# Mutating a minibinder against ribosome-binding factor A

The target is ribosome-binding factor A from Bacillota.

Target sequence: MSNNKIQRINSELEKQISYVINYGLKDPRTQGGMISVLRVNAATDLKTAKVYLSFLNVEDPKETLKAIRSAAGFIKNELKHRMDIRNIPDLTFVLDDSIEYGMKITDIINKLNITDDKNED

Starting binder sequence: SRRKLKRAAKKLFKEIKKESKKQPEANAQLYMIVKPAKSMVQGEYPDPKKDLKFLENAIKWAEKNGMTKVANALKEFYEAAKEDIKSQ

This is the structural model for those sequences.
């Protein structure tokens, strides 16, 4: 599979998984704090995908991760209805504390064209 | 309100860049904050109530982790975002 195609799939998975986690889960362990999908790394054969998560203000990260992992089948099934790909990969959820997000922070900020405009009308 | 939001965002992103270099172990969480803040600067509020709630949680997180300048910048950004949402 081409690098461009897998990157587009990763981006779409990131959006759709984020939606299902934030709006579709009912487990109390997923209802506190904030949960973000930072990146998705799907295998080129689309059989599996790693989903990298980060939490803000979650009381028990291990329990929240456990709840999300227990919902992996539900999330995959929701994705079948939401996405235009033939096969939704099996999802593996991991917590991500990578320091390399510093480059993504810098990239996002540099791409924003924030100017000190005197008039915004 | 748009001007106030953009000024607050500039301060916020400056402080986040400093903390990202100072405490790189927090980069995942700082990235969680930068992404939705960028969308708000661009006028995008997918769910205004949740967007504001996220900023409230980000402020609490920054305070808990001793990131006083980030927390203060987030508070200013939060107030500007409330005004911007109301004006839309």
């Amino acid at each position: 599979m081409s690098n461009n195609k897998i990157q587009r799939i990763n981006s779409e998975l990131e959006k759709q998984i984020s939606y299902v986690i934030n709006y579709g889960l009912k487990d109390p362990r997923t209802q506190g704090g904030m949960i973000s999908v930072l990146r998705v790394n799907a295998a080129t054969d689309l059989k599996t995908a790693k989903v990298y998560l980060s939490f803000l203000n979650v009381e028990d990260p291990k329990e929240t991760l456990k709840a999300i992992r227990s919902a992996a089948g539900f999330i995959k099934n929701e994705l079948k209805h939401r996405m235009d790909i033939r096969n939704i990969p099996d999802l593996t959820f991991v917590l991500d504390d990578s320091i390399e997000y510093g480059m993504k922070i810098t990239d996002i900020i540099n791409k924003l064209n924030i100017t000190d405009d005197k008039n915004e009308d | 309100s748009r001007r106030k939001l953009k000024r607050a965002a500039k301060k916020l992103f400056k402080e986040i860049k400093k903390e990202s270099k100072k405490q790189p172990e927090a980069n995942a969480q700082l990235y969680m904050i930068v992404k939705p803040a960028k969308s708000m600067v661009q006028g995008e509020y997918p769910d205004p109530k949740k967007d504001l709630k996220f900023l409230e949680n980000a402020i609490k997180w920054a305070e808990k982790n001793g990131m006083t300048k980030v927390a203060n910048a987030l508070k200013e950004f939060y107030e500007a975002a409330k005004e911007d949402i109301k004006s839309q």

All structures and binding outcomes here come from computed models of the complex, not from measurements.

## Ala28Gly

The starting binder is the first template. Its Ala28, in helix 2, rests against target Tyr101. Glycine here is predicted to impair binding severely. The mutant cannot be placed reliably on the target, perhaps because glycine removes a contacting methyl group and loosens the helix.

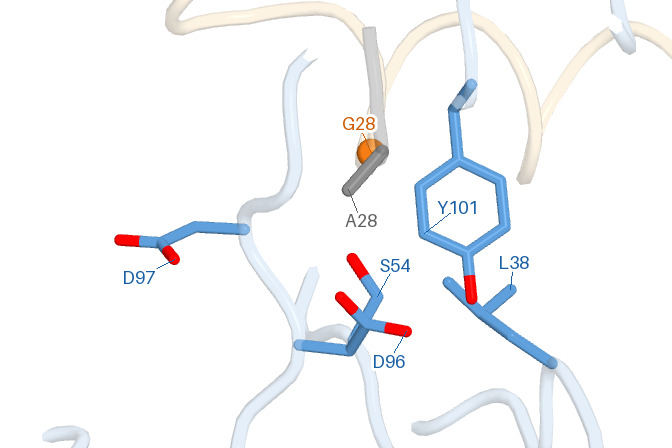
Ala28Gly, with the old side chain gray, the new residue orange, and target residues including Asp97 and Tyr101 blue. Only one of the repeated predictions is pictured each time, with dashes for its possible hydrogen bonds; only those that persist from model to model count as bonds in the text.

## Ala28Trp + Lys38Trp

Tryptophan replaces both Ala28, beside target Tyr101, and Lys38, which lies against target Ile108 and Leu112. This mutant underperforms badly in silico, and again no trustworthy complex emerges. Crowding at position 28 is plausible, but the two effects cannot be separated.

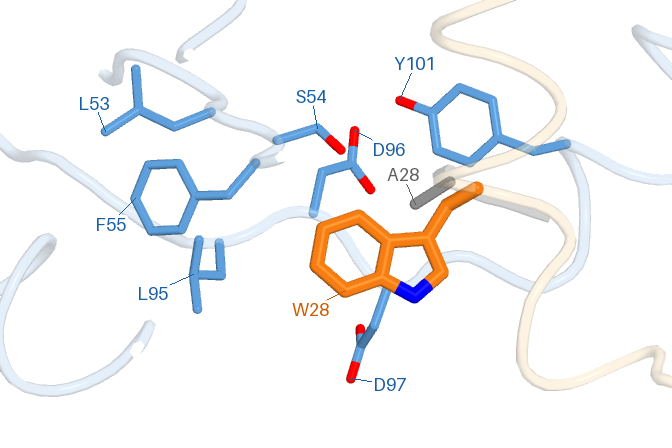
Ala28Trp among target residues including Ser54, Asp97 and Tyr101.

## Phe54Gln

Phe54, in binder helix 3, touches target Met34 and Leu56. The glutamine mutant is predicted to bind more tightly and becomes the template. Gln54 keeps only the Met34 contact, but binder Ile33 now reaches Leu56, binder Lys35 hydrogen-bonds to the backbone of target Val37, and binder Asp47 meets target Tyr23. Removing the ring may let these residues settle closer.

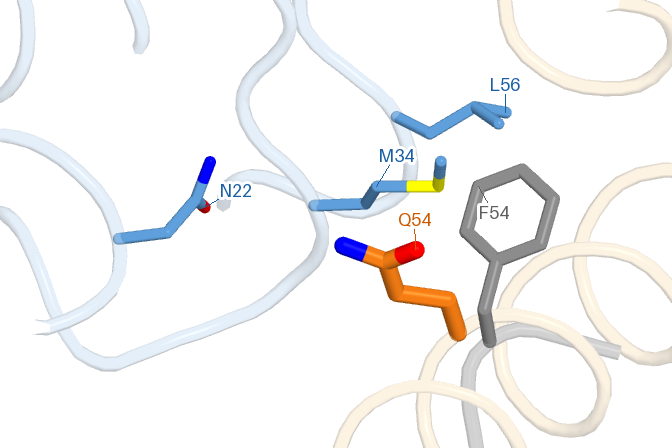
Phe54Gln with target Asn22, Met34 and Leu56.

## Pro36Leu

Pro36 sits within binder helix 2 and only grazes target Met34. Leucine is predicted to boost binding greatly and is carried forward. It nestles against Met34, while binder Gln29 gains a hydrogen bond to the backbone of target Phe55 and binder Pro46 meets target Tyr19 and Tyr23. Leucine probably helps by adding nonpolar surface and supplying the helical backbone NH that proline lacks.

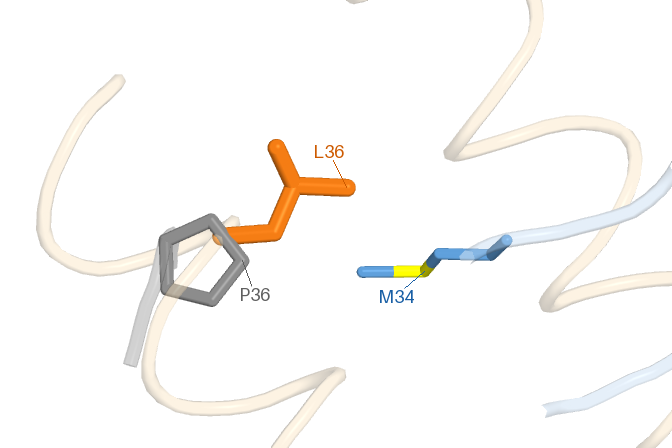
Pro36Leu beside target Met34.

## Ile16Tyr + Leu36Val

Binder Ile16, in helix 1, brushes target Ile105, while binder Leu36 covers target Met34. Changing them to tyrosine and valine is predicted to be very harmful. Tyr16 only skims target Ile109, and Val36 still touches Met34. Tyrosine's bulk or valine's poorer helix propensity could be responsible.

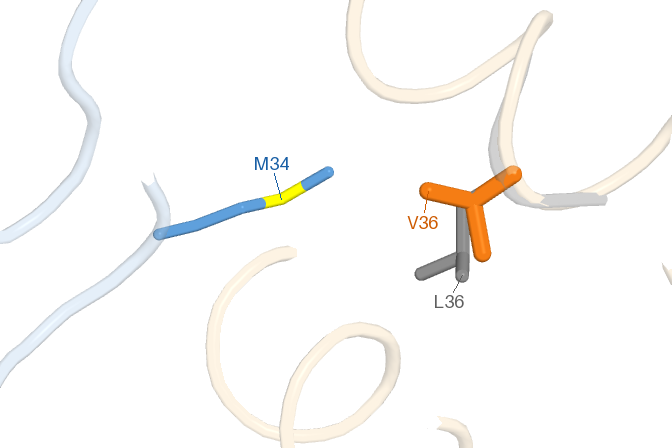
Leu36Val beside target Met34.

## Asn57Leu

Binder Asn57, in helix 3, hydrogen-bonds to the backbone of target Gly33 and to the target's own Asn57. With leucine, the binder is predicted to bind more weakly. Leu57 touches target Gly33 and Met34 and bonds to target Asn57 through its backbone, which apparently cannot make up for the lost side-chain hydrogen bonds.

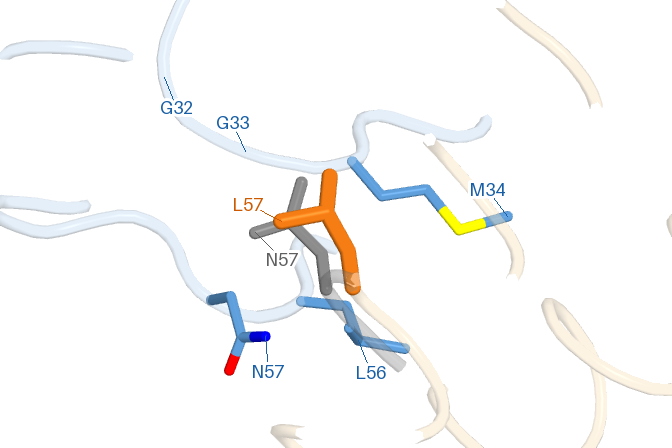
Asn57Leu near target Gly33, Met34 and Asn57.

## Ser20Asp

Ser20, in binder helix 1, lies just within reach of target Gly102 and Ile105. Aspartate is predicted to diminish binding sharply. It presses on Ile105, while binder Pro24 and Asn27 lose their packing against target Ile99. Holding a charge against this nonpolar surface is probably costly.

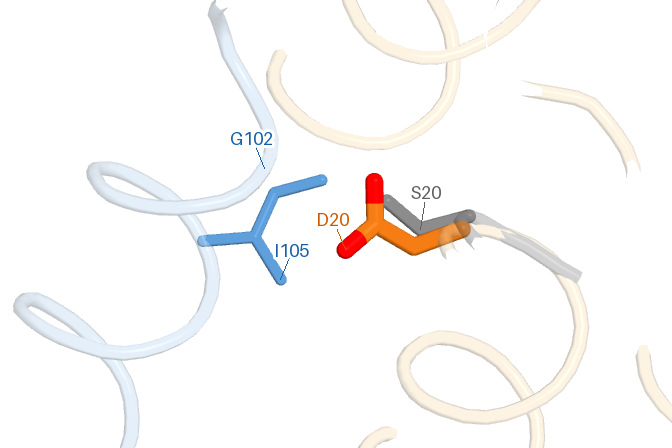
Ser20Asp with target Gly102 and Ile105.

## Ile33Gly

Ile33, in binder helix 2, leans on target Leu56. Glycine is predicted to be harmless, though the template keeps isoleucine. The contact disappears, which may be tolerable because other binder residues also cover Leu56.

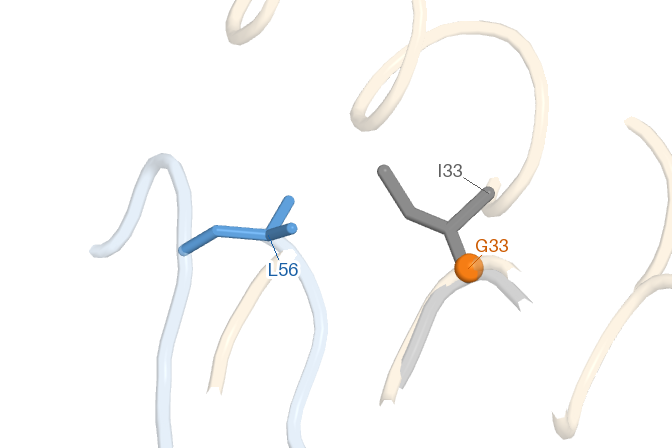
Ile33Gly beside target Leu56.

## Asp51Glu

Asp51, in binder helix 3, hydrogen-bonds to target Tyr23. Lengthening it to glutamate leaves predicted binding about the same, and the template stands. The bond persists, suggesting that either carboxylate can reach the tyrosine.

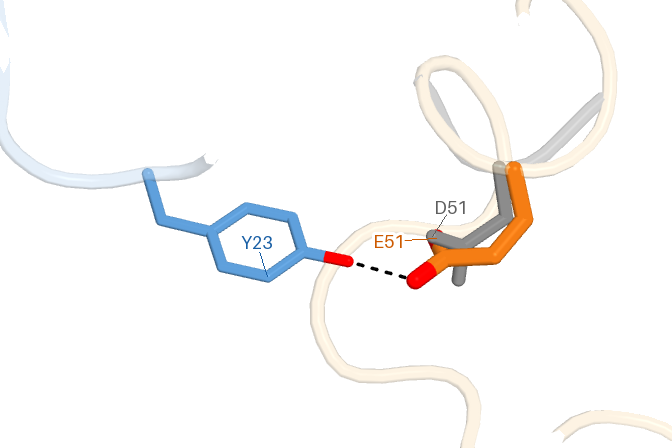
Asp51Glu beside target Tyr23.

## Lys38Ala

Lys38, in binder helix 2, lies along target Ile108 and Leu112. The alanine mutant performs much like the template in silico and is not adopted. Alanine touches both residues too, so lysine's length and charge seem dispensable.

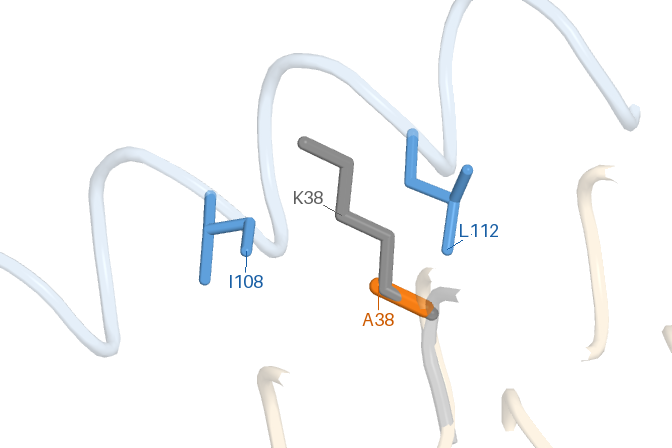
Lys38Ala with target Ile108 and Leu112.

## Trp61Phe

Trp61, in binder helix 3, contacts target Leu56. Phenylalanine makes little predicted difference, so tryptophan stays. The smaller ring still reaches Leu56 and apparently offers enough nonpolar surface.

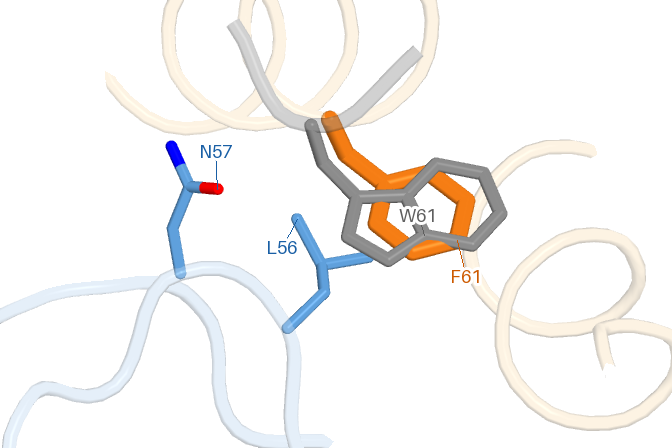
Trp61Phe with target Leu56 and Asn57.

## Gln42His

Gln42, in binder helix 2, makes only glancing contact with target Leu112. Histidine is predicted to be harmless but is not retained. Its contact is just as faint, as might be expected at the rim of an interface.

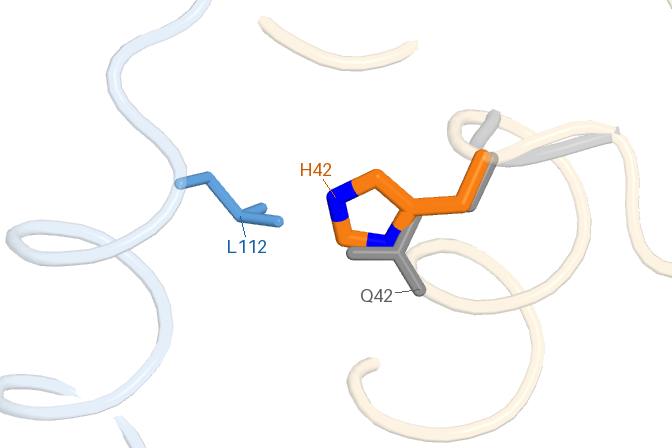
Gln42His near target Leu112.

## Gln29Asn

Gln29, in binder helix 2, hydrogen-bonds to the target's Ser54, Asp97 and Phe55 backbone, and touches its Leu56. Shortening it to asparagine is predicted to impair binding greatly. Asn29 keeps Ser54 and Leu56 but loses the bonds to Asp97 and Phe55. The amide group is unchanged, so reach is probably what matters.

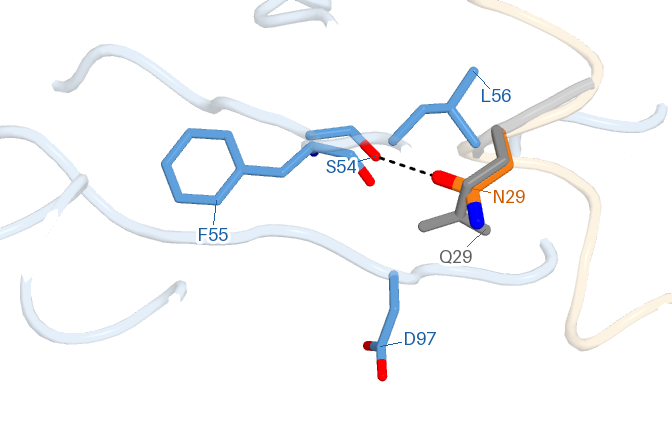
Gln29Asn with target Ser54, Phe55, Leu56 and Asp97.

## Ala28Trp + Gln29Phe

In the template, Ala28 fits against target Asp97 and Tyr101, next to the hydrogen bonds of binder Gln29. With tryptophan and phenylalanine in their places, the mutant underperforms heavily in silico. Trp28 contacts target Ser54, Leu56 and Asp97, while Phe29 keeps only Leu56. Binder Met32 also loses target Ile35 and Phe55. Crowding, lost hydrogen bonds or both may be to blame.

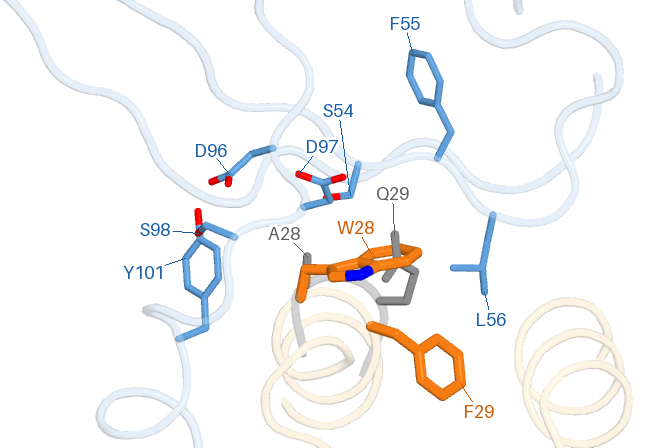
Ala28Trp + Gln29Phe among target residues including Ser54, Leu56, Asp97 and Tyr101.

## Leu30Pro

Leu30, in binder helix 2, has only marginal contact with target Ile105. Proline here is predicted to be harmful. That faint contact remains, but binder Pro24 loses touch with target Ile99, and binder Asn27 loses its hydrogen bond to that residue's backbone. Proline likely distorts the start of the helix.

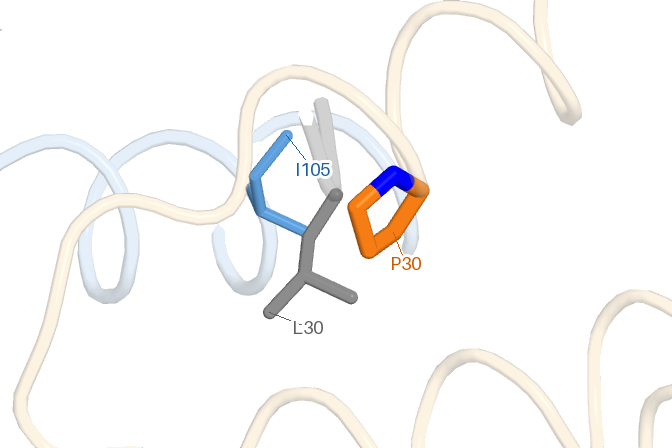
Leu30Pro near target Ile105.

## Lys35Leu

Lys35, in binder helix 2, forms a salt bridge with target Glu14 and a hydrogen bond to the backbone of target Val37. Predicted binding hardly changes with leucine, and lysine stays. Leu35 gives up both interactions and merely brushes target Val37, Leu38 and Ile108. Lysine's bonds may only just repay the cost of shedding its water.

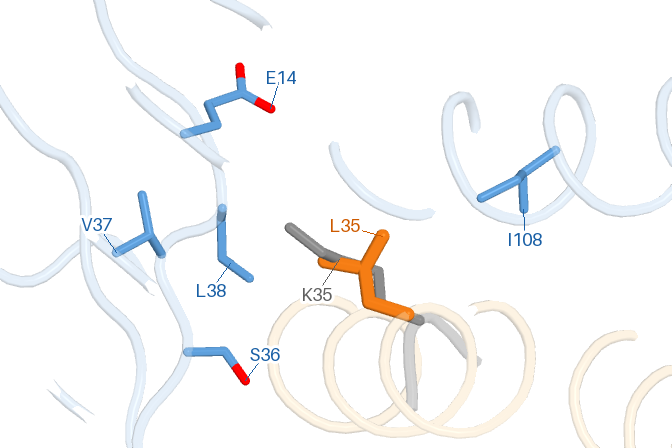
Lys35Leu near target Glu14, Val37, Leu38 and Ile108.

## Asp47Trp

Asp47, in the binder loop before helix 3, sits against target Tyr23. Tryptophan is predicted to diminish binding. It still meets Tyr23, but binder Pro46 loses target Tyr19 and Tyr23, suggesting that the large ring displaces the loop.

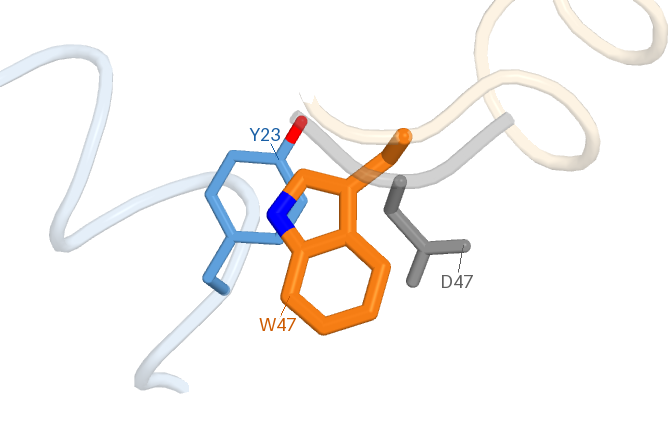
Asp47Trp beside target Tyr23.

## Val41Leu + Asn57Gln

Binder Val41, in helix 2, grazes target Ile114, while binder Asn57 hydrogen-bonds to target Gly33 and Asn57. The mutant with leucine and glutamine outperforms the template in silico and replaces it. Leu41 only skims target Leu112. Gln57 touches Gly33 without bonding to it, and bonds to target Asn57 through both side chain and backbone. That pairing may help, but neither mutation is tested alone.

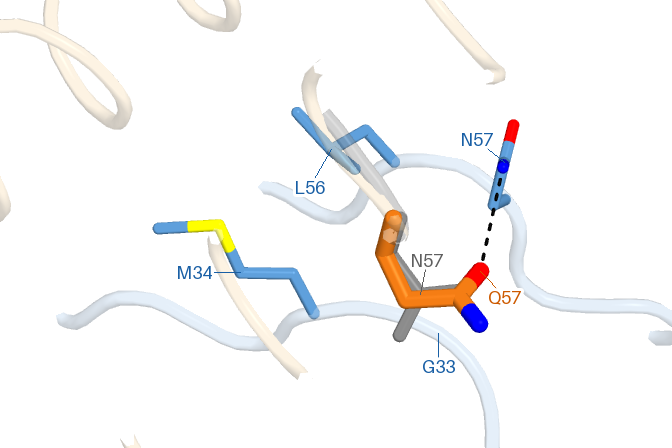
Asn57Gln near target Gly33, Met34, Leu56 and Asn57.

## The resulting binder

The best design carries Pro36Leu + Val41Leu + Phe54Gln + Asn57Gln. It is predicted to bind far more tightly than the starting binder, and its interface is modelled with confidence.

Final sequence: SRRKLKRAAKKLFKEIKKESKKQPEANAQLYMIVKLAKSMLQGEYPDPKKDLKQLEQAIKWAEKNGMTKVANALKEFYEAAKEDIKSQ

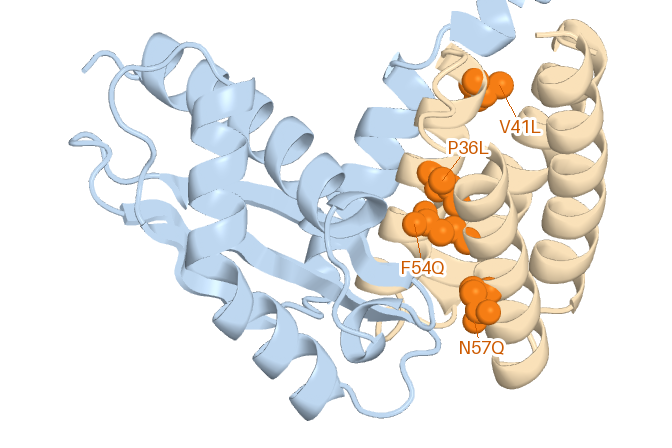
The final complex, with the target pale blue, the binder pale orange and the mutated side chains as orange spheres.

## What this target wants from a binder

The predictions favor an interface built around binder helix 2. Its Met32 spreads over the target strands bearing Met34 and Leu56. Its Tyr31 and Val34, with Phe13 from helix 1, line the target helix bearing Ile105, Ile108 and Ile109. These roles rest on modelled contacts alone.

Among the mutated binder positions, the clearest preferences are a small alanine at 28, a glutamine at 29 long enough to complete its hydrogen bonds, and a helix-friendly, nonpolar leucine at 36. In helix 3, the models favor glutamine over phenylalanine at 54 and a hydrogen-bonding amide at 57. Positions 33, 35, 38, 42, 51 and 61 each tolerate the single substitution tried, so even a salt bridge need not be essential.

The predictions argue against glycine at 28, proline at 30 or 36, aspartate at 20 and tryptophan at 47. Large aromatics at 28 and 29 also look unfavorable, though that evidence comes only from double mutants.